An arginine sits on a helix at this site, a positive charge among largely hydrophobic neighbors on a cytosolic protein from Streptococcus. The binder was a nanobody, numbered sequentially here rather than by an antibody scheme. All structures and binding effects described are computational predictions, not measurements.

Target sequence: MDITNFIPSQRQAMLERFQQVEALGLGAVRIELKVANPVGIIYECYIMSGENYFSDQAVVSFRILYEKDLDRISLDVVDIPGRSSLSNYLQLLEIFEGLQHYLNREFAKVKNT

Starting nanobody: QVQLQESGGGLVQAGGSLRLSCAASGRTISNYVMGWFRQAPGKEREFVAAISWSGSATKYVDSVKGRFTISRDNSKNTVYLEMNSLKPEDTAVYYCGAIDPFQSSRFRPDNADYWGQGTQVTVSS

The predicted pose of the binder on its target:
Amino acid sequence: MDITNFIPSQRQAMLERFQQVEALGLGAVRIELKVANPVGIIYECYIMSGENYFSDQAVVSFRILYEKDLDRISLDVVDIPGRSSLSNYLQLLEIFEGLQHYLNREFAKVKNT
Amino acid sequence: QVQLQESGGGLVQAGGSLRLSCAASGRTISNYVMGWFRQAPGKEREFVAAISWSGSATKYVDSVKGRFTISRDNSKNTVYLEMNSLKPEDTAVYYCGAIDPFQSSRFRPDNADYWGQGTQVTVSS
Repeated sequence: MDITNFIPSQRQAMLERFQQVEALGLGAVRIELKVANPVGIIYECYIMSGENYFSDQAVVSFRILYEKDLDRISLDVVDIPGRSSLSNYLQLLEIFEGLQHYLNREFAKVKNT
Repeated sequence: QVQLQESGGGLVQAGGSLRLSCAASGRTISNYVMGWFRQAPGKEREFVAAISWSGSATKYVDSVKGRFTISRDNSKNTVYLEMNSLKPEDTAVYYCGAIDPFQSSRFRPDNADYWGQGTQVTVSS
């Protein structure tokens, strides 16, 4: 399974983690596809305050990316016009690092099939 | 494939109310961003309202804020638009749109992955 089909196949597991972000009061997650091709994919996960969900103003964002040369799913924190408390940021980071590990474990099972 | 079917349109006097429904079939819409759009004769389709996949966030065009309410019931695979204090300028064909956030970059007036057939709303003065 190639990466462009893999990430959408994990939509339910990802949405469950995004629901955890909301349940903890950390914001609402808006995911957007930025780049998609066989050698690279980038999803940006914006953490939005409720009324700003559809705006350009995130509290913080996380980039989930795959580059062929790395042959793994990486997590980046993107420069943010908004701000989060240190406590909220650390909770978000824990959730998104857990998601990155989950995705890499699942991709390893299917990437050569 | 998602098929969307709008209902609840009709003729109403200014100041009146209507409730539009958008029933989805083929797939659950519980993980889609949903929106309502409208197109008046001779105009481009314009954004009216959107709701996030969880239902926790909404957005409205300024001209309908305080009068229209978007909501969703994922157990019924349905999205609603409650329209109150209707004005003649609200007259249009109303469309439901669905965006798969894993396949699309941003919600835009003509950027939905799936569209309904539309329902006519006519507000007389």

At the start, the binder's CDR1 and CDR3 met that arginine, target R11, while CDR2 lay against the target's L15, F18, E22, Y53 and F54. Each candidate was made from the current lead and compared with it. All mutations are in the binder.

The first candidate was V33→I in CDR1, and the predicted verdict was improved binding. Both side chains packed against target F54, so isoleucine's extra carbon may simply have filled the space better. This became the current lead.

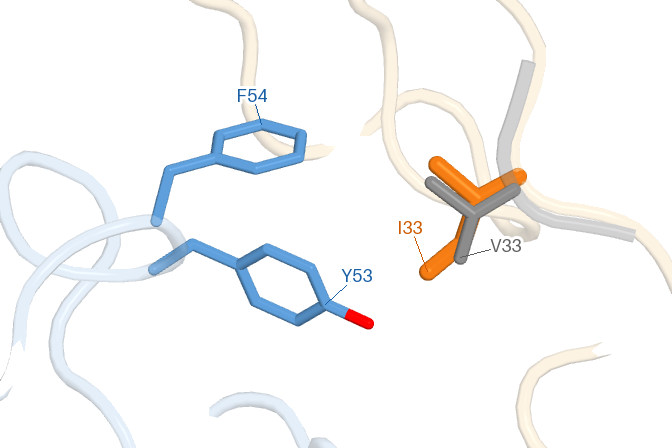
V33→I beside target Y53 and F54, with the old side chain gray, the new one orange and target residues blue. Throughout, dashed lines are the polar contacts of just the one model drawn; only those that persist from model to model count as bonds in the text.

Scoring N31→K in CDR1 with R106→K in CDR3 suggested far poorer binding. N31 had rested on target L15, and R106 had formed a salt bridge with target D56; the variant could not be placed reliably. A lysine near target R11 may have been repelled, though neither mutation was tested alone.

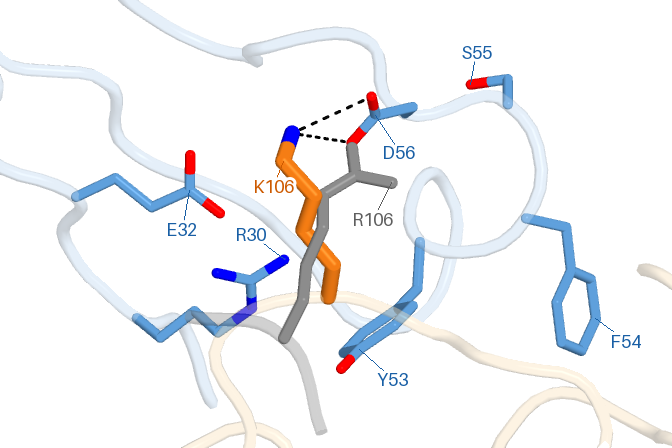
R106→K with target R30, E32, F54 and D56.

Under S56→A in CDR2 with R106→K, predicted affinity hardly moved, and the lead stayed. The hydrogen bond to target E22 and the salt bridge to target D56 both went, as did binder W53's packing on target Q19. Neither polar contact seemed essential, and this tolerance made N31→K the likelier cause of the previous loss.

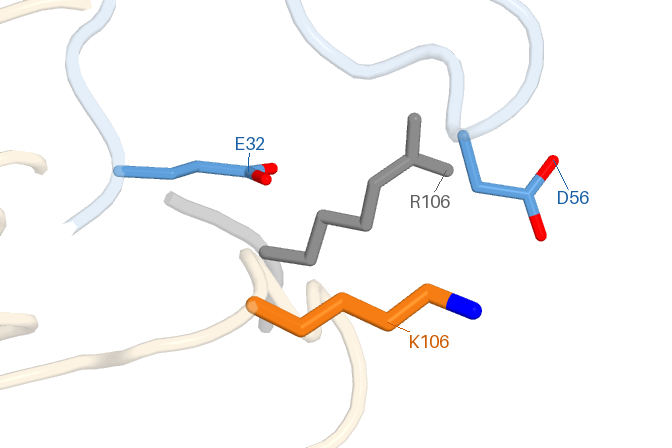
R106→K near target E32 and D56, with the old binder laid onto the new pose.

For A50→E in CDR2, the computed verdict was sharply reduced binding. Glutamate still lay against target F54, as alanine had, but probably paid heavily for burying a charge beside an aromatic ring.

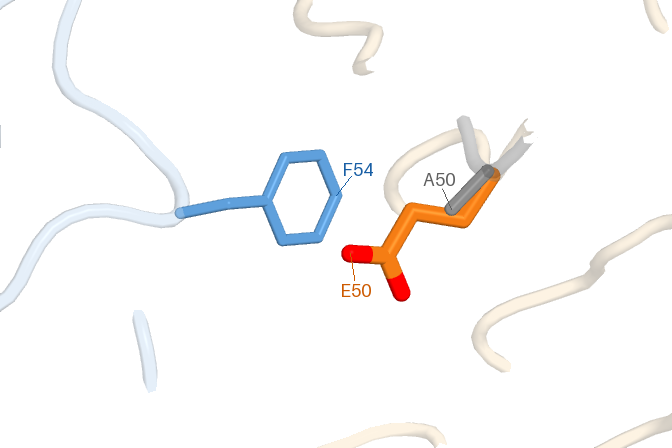
A50→E beside target F54.

Scoring N31→V with W53→E in CDR2 pointed to poorer binding. Valine packed on target R11 and L15. Glutamate hydrogen-bonded to target Y53 but gave up tryptophan's packing on target L15, F18 and Q19 and its hydrogen bond to the target's V29 backbone. Losing that broad ring was a plausible cause, although the mutations were not separated.

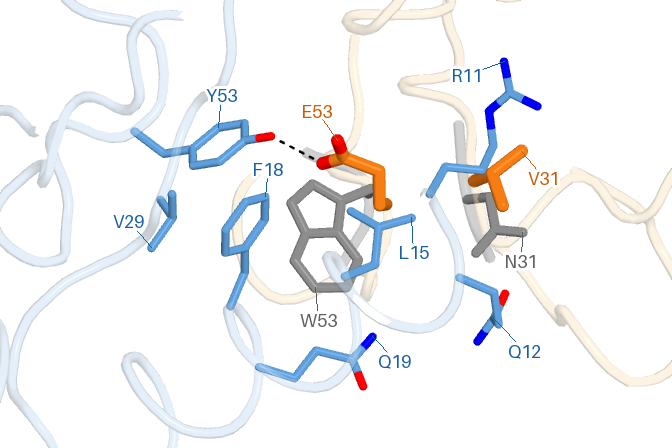
W53→E and N31→V with target R11, L15, F18, Q19, V29 and Y53.

Under F102→L in CDR3, modelled affinity moved downward. Leucine kept the packing on target R11, I31 and Y43 and the backbone hydrogen bond to Y43, but no longer reached target M14 or L15. A new hydrogen bond from binder N31 to target R11 apparently did not compensate.

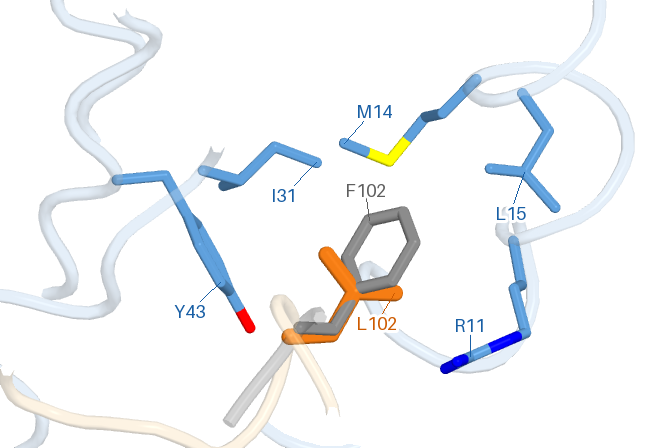
F102→L among target R11, M14, L15, I31 and Y43.

The predicted verdict on S52→M in CDR2 was much weaker binding. Serine had fitted against target Y53, and with methionine no dependable pose emerged. There may have been no room for a long side chain.

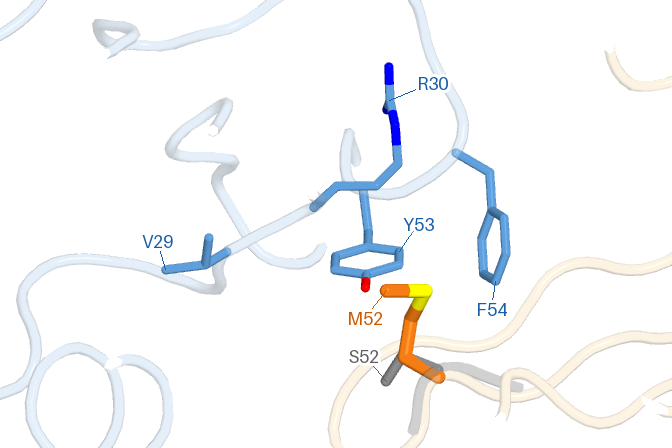
S52→M near target Y53 and F54, overlaid on the earlier pose.

Scoring D100→P with R106→L, both in CDR3, suggested far poorer binding. The pair removed the charges that had bridged to target R11 and D56, and the binder's position became uncertain. Proline may also have distorted the loop, but blame could not be divided.

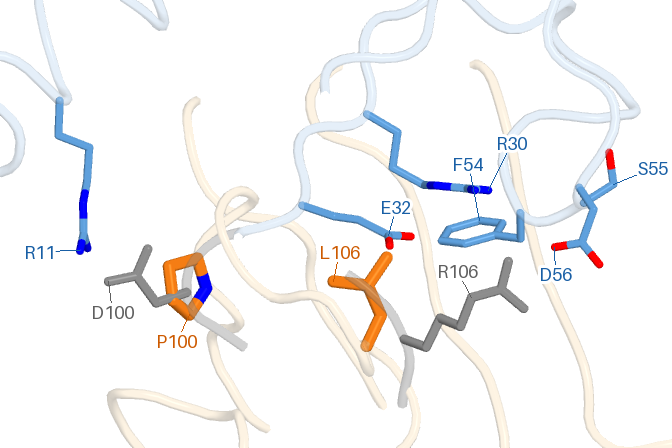
R106→L and D100→P with target R11, R30, E32 and D56.

Under S105→G in CDR3, computed affinity stayed about level, and the lead was retained. Serine had packed on and hydrogen-bonded to target R30, whereas glycine only grazed target E32 and L33. The serine's contacts appeared dispensable.

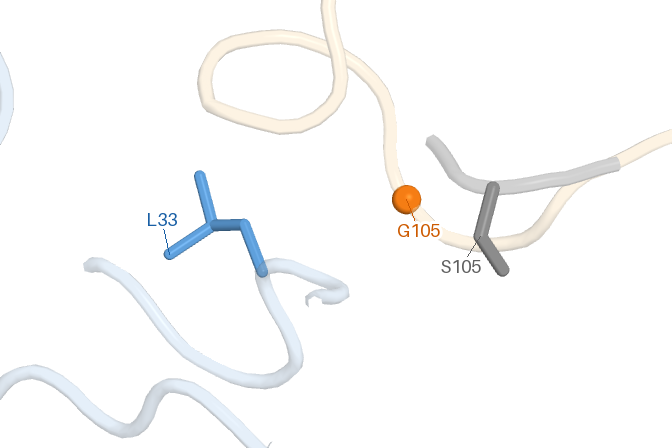
S105→G near target L33, with the old binder laid onto the new pose.

The verdict on F102→S was a large predicted loss of binding. Phenylalanine had filled the patch around target M14, L15 and I31, and the serine variant had no convincing pose. A small polar group presumably left that surface uncovered.

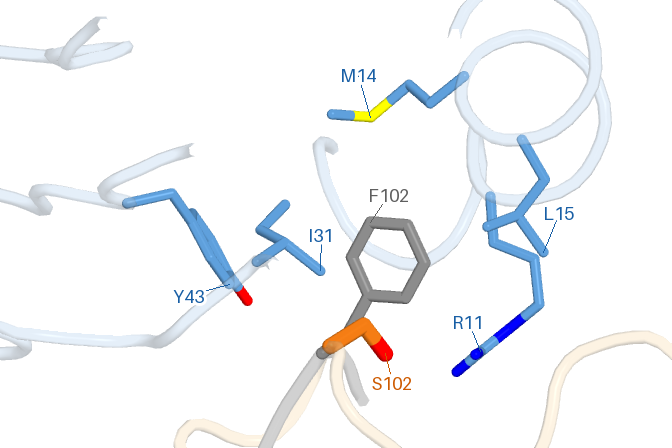
F102→S among target R11, M14, L15, I31 and Y43, overlaid on the earlier pose.

Scoring S56→R with Q103→L in CDR3 indicated much poorer binding. Serine had hydrogen-bonded to target E22, while glutamine had only brushed target L33. Arginine might have paired with E22, yet the complex could not be modelled with confidence. The contacts did not explain why, or which mutation was responsible.

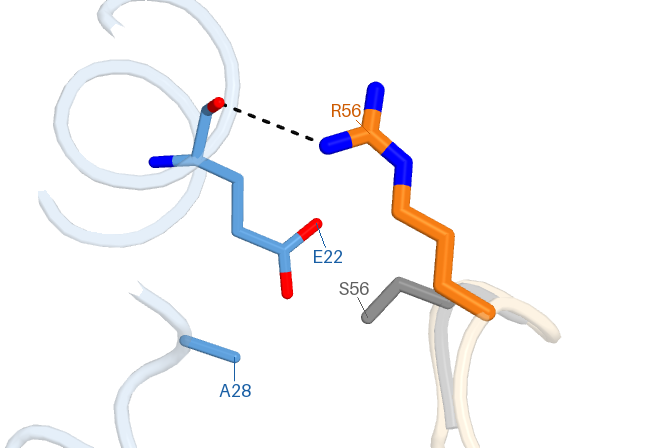
S56→R near target E22 and A28.

Under S56→D with F102→L, predicted affinity fell steeply, and no reliable arrangement was found. The drop exceeded that of F102→L alone, implicating the aspartate, which put a negative charge where serine had bonded to the negative target E22.

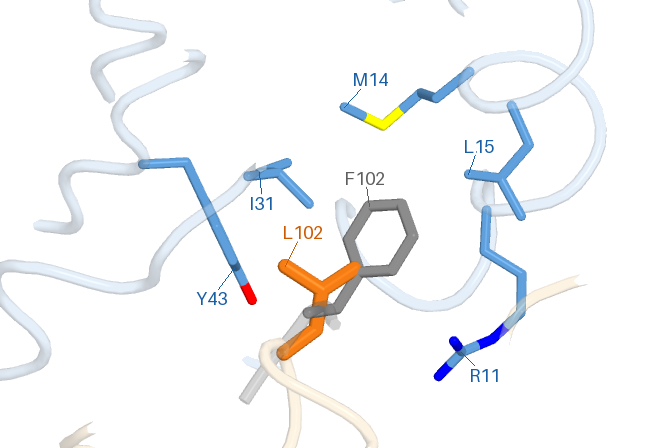
F102→L among target R11, M14, L15, I31 and Y43, overlaid on the earlier pose.

For I51→V in CDR2 with D100→N, the modelled verdict was greatly reduced binding. Binder position 51 only skimmed target F54 before and after, while asparagine lost the salt bridge to target R11. The missing charge was the likelier explanation, though it was not isolated.

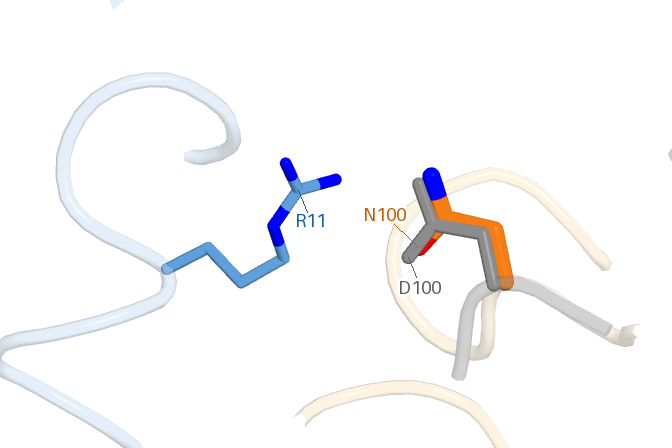
D100→N beside target R11.

Scoring N31→L with F102→L suggested better binding. Binder L31 packed on target R11, L15 and F18, where asparagine had packed only on L15. Binder L102 kept phenylalanine's contacts except target L15, and binder W53 gained packing on target E22. Since F102→L alone had been unfavorable, the gain pointed to L31, perhaps through covering the helix that L102 had partly vacated. Both mutations entered the current lead.

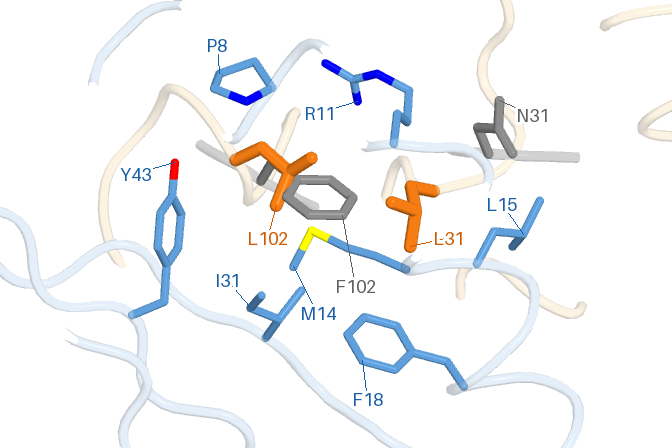
F102→L and N31→L with target R11, M14, L15, F18, I31 and Y43.

Under P101→L in CDR3, predicted affinity moved upward. Leucine packed on target I31, as proline had, but the backbone hydrogen bond with target L33 passed from this position to binder S104. Binder F107 gained a backbone hydrogen bond to target E32 and binder I33 gained packing on target Y53, while binder L102 stopped packing on target Y43. Removing proline may have let the loop settle along the target's strand. This became the current lead.

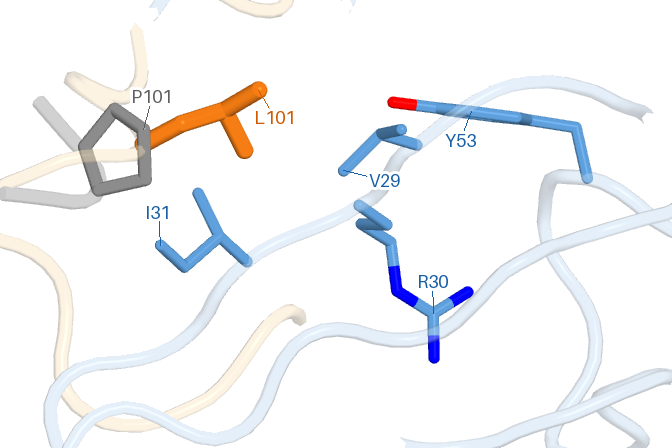
P101→L near target V29, R30, I31 and Y53.

The computed verdict on T58→Y in CDR2 with L102→Q was far weaker binding, with no trustworthy pose. Threonine had scarcely met target F54, whereas leucine had packed on target R11 and I31. A polar residue at 102 fitted the earlier loss with serine, but the bulky tyrosine could also have contributed.

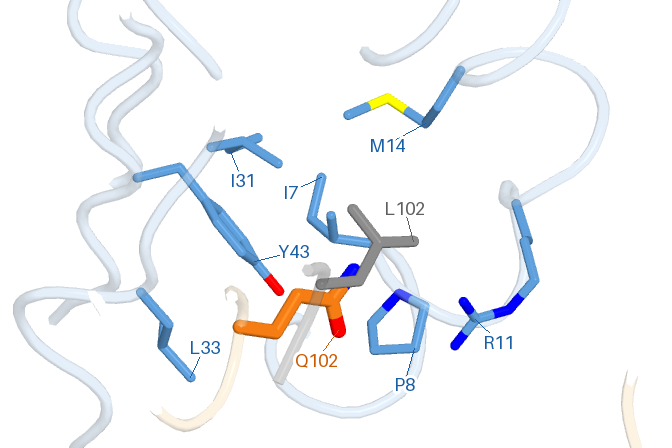
L102→Q among target R11, M14, I31 and Y43, overlaid on the earlier pose.

The best design overall carried N31→L, V33→I, P101→L and F102→L. It had a confidently modelled interface and was predicted to bind far better than the start.

Final nanobody: QVQLQESGGGLVQAGGSLRLSCAASGRTISLYIMGWFRQAPGKEREFVAAISWSGSATKYVDSVKGRFTISRDNSKNTVYLEMNSLKPEDTAVYYCGAIDLLQSSRFRPDNADYWGQGTQVTVSS

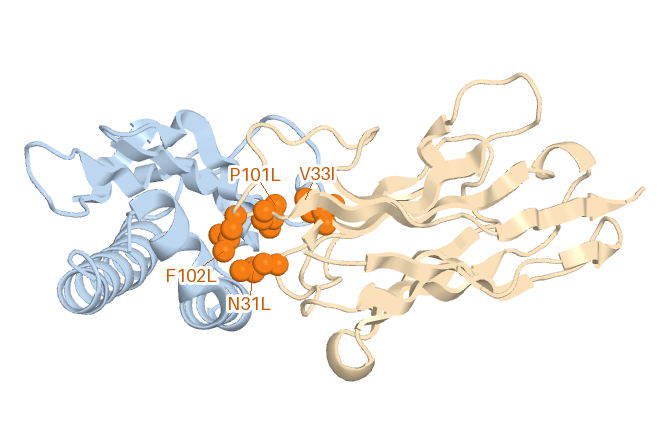
The final complex, with the target pale blue, the binder pale orange and side chains differing from the start as orange spheres.

For this target, the predictions favored hydrophobic cover of the helix and adjoining strand: leucine at binder 31 and tryptophan at 53 over target L15 and F18, and leucines at 101 and 102 against target I31. Leucine at 102 came out ahead only alongside L31. They also favored an aspartate at binder 100 facing target R11, and CDR3 backbone hydrogen bonds to target E32, L33 and Y43. Against target Y53 and F54, the preference was for isoleucine at binder 33 and small residues at 50 and 52. The polar side-chain contacts of binder 56, 105 and 106 looked negotiable. The changes to avoid were a charge at 50, a long side chain at 52 and a polar residue at 102, and, on evidence from paired mutations, lysine at 31, glutamate at 53, a charge at 56 or loss of the charge at 100.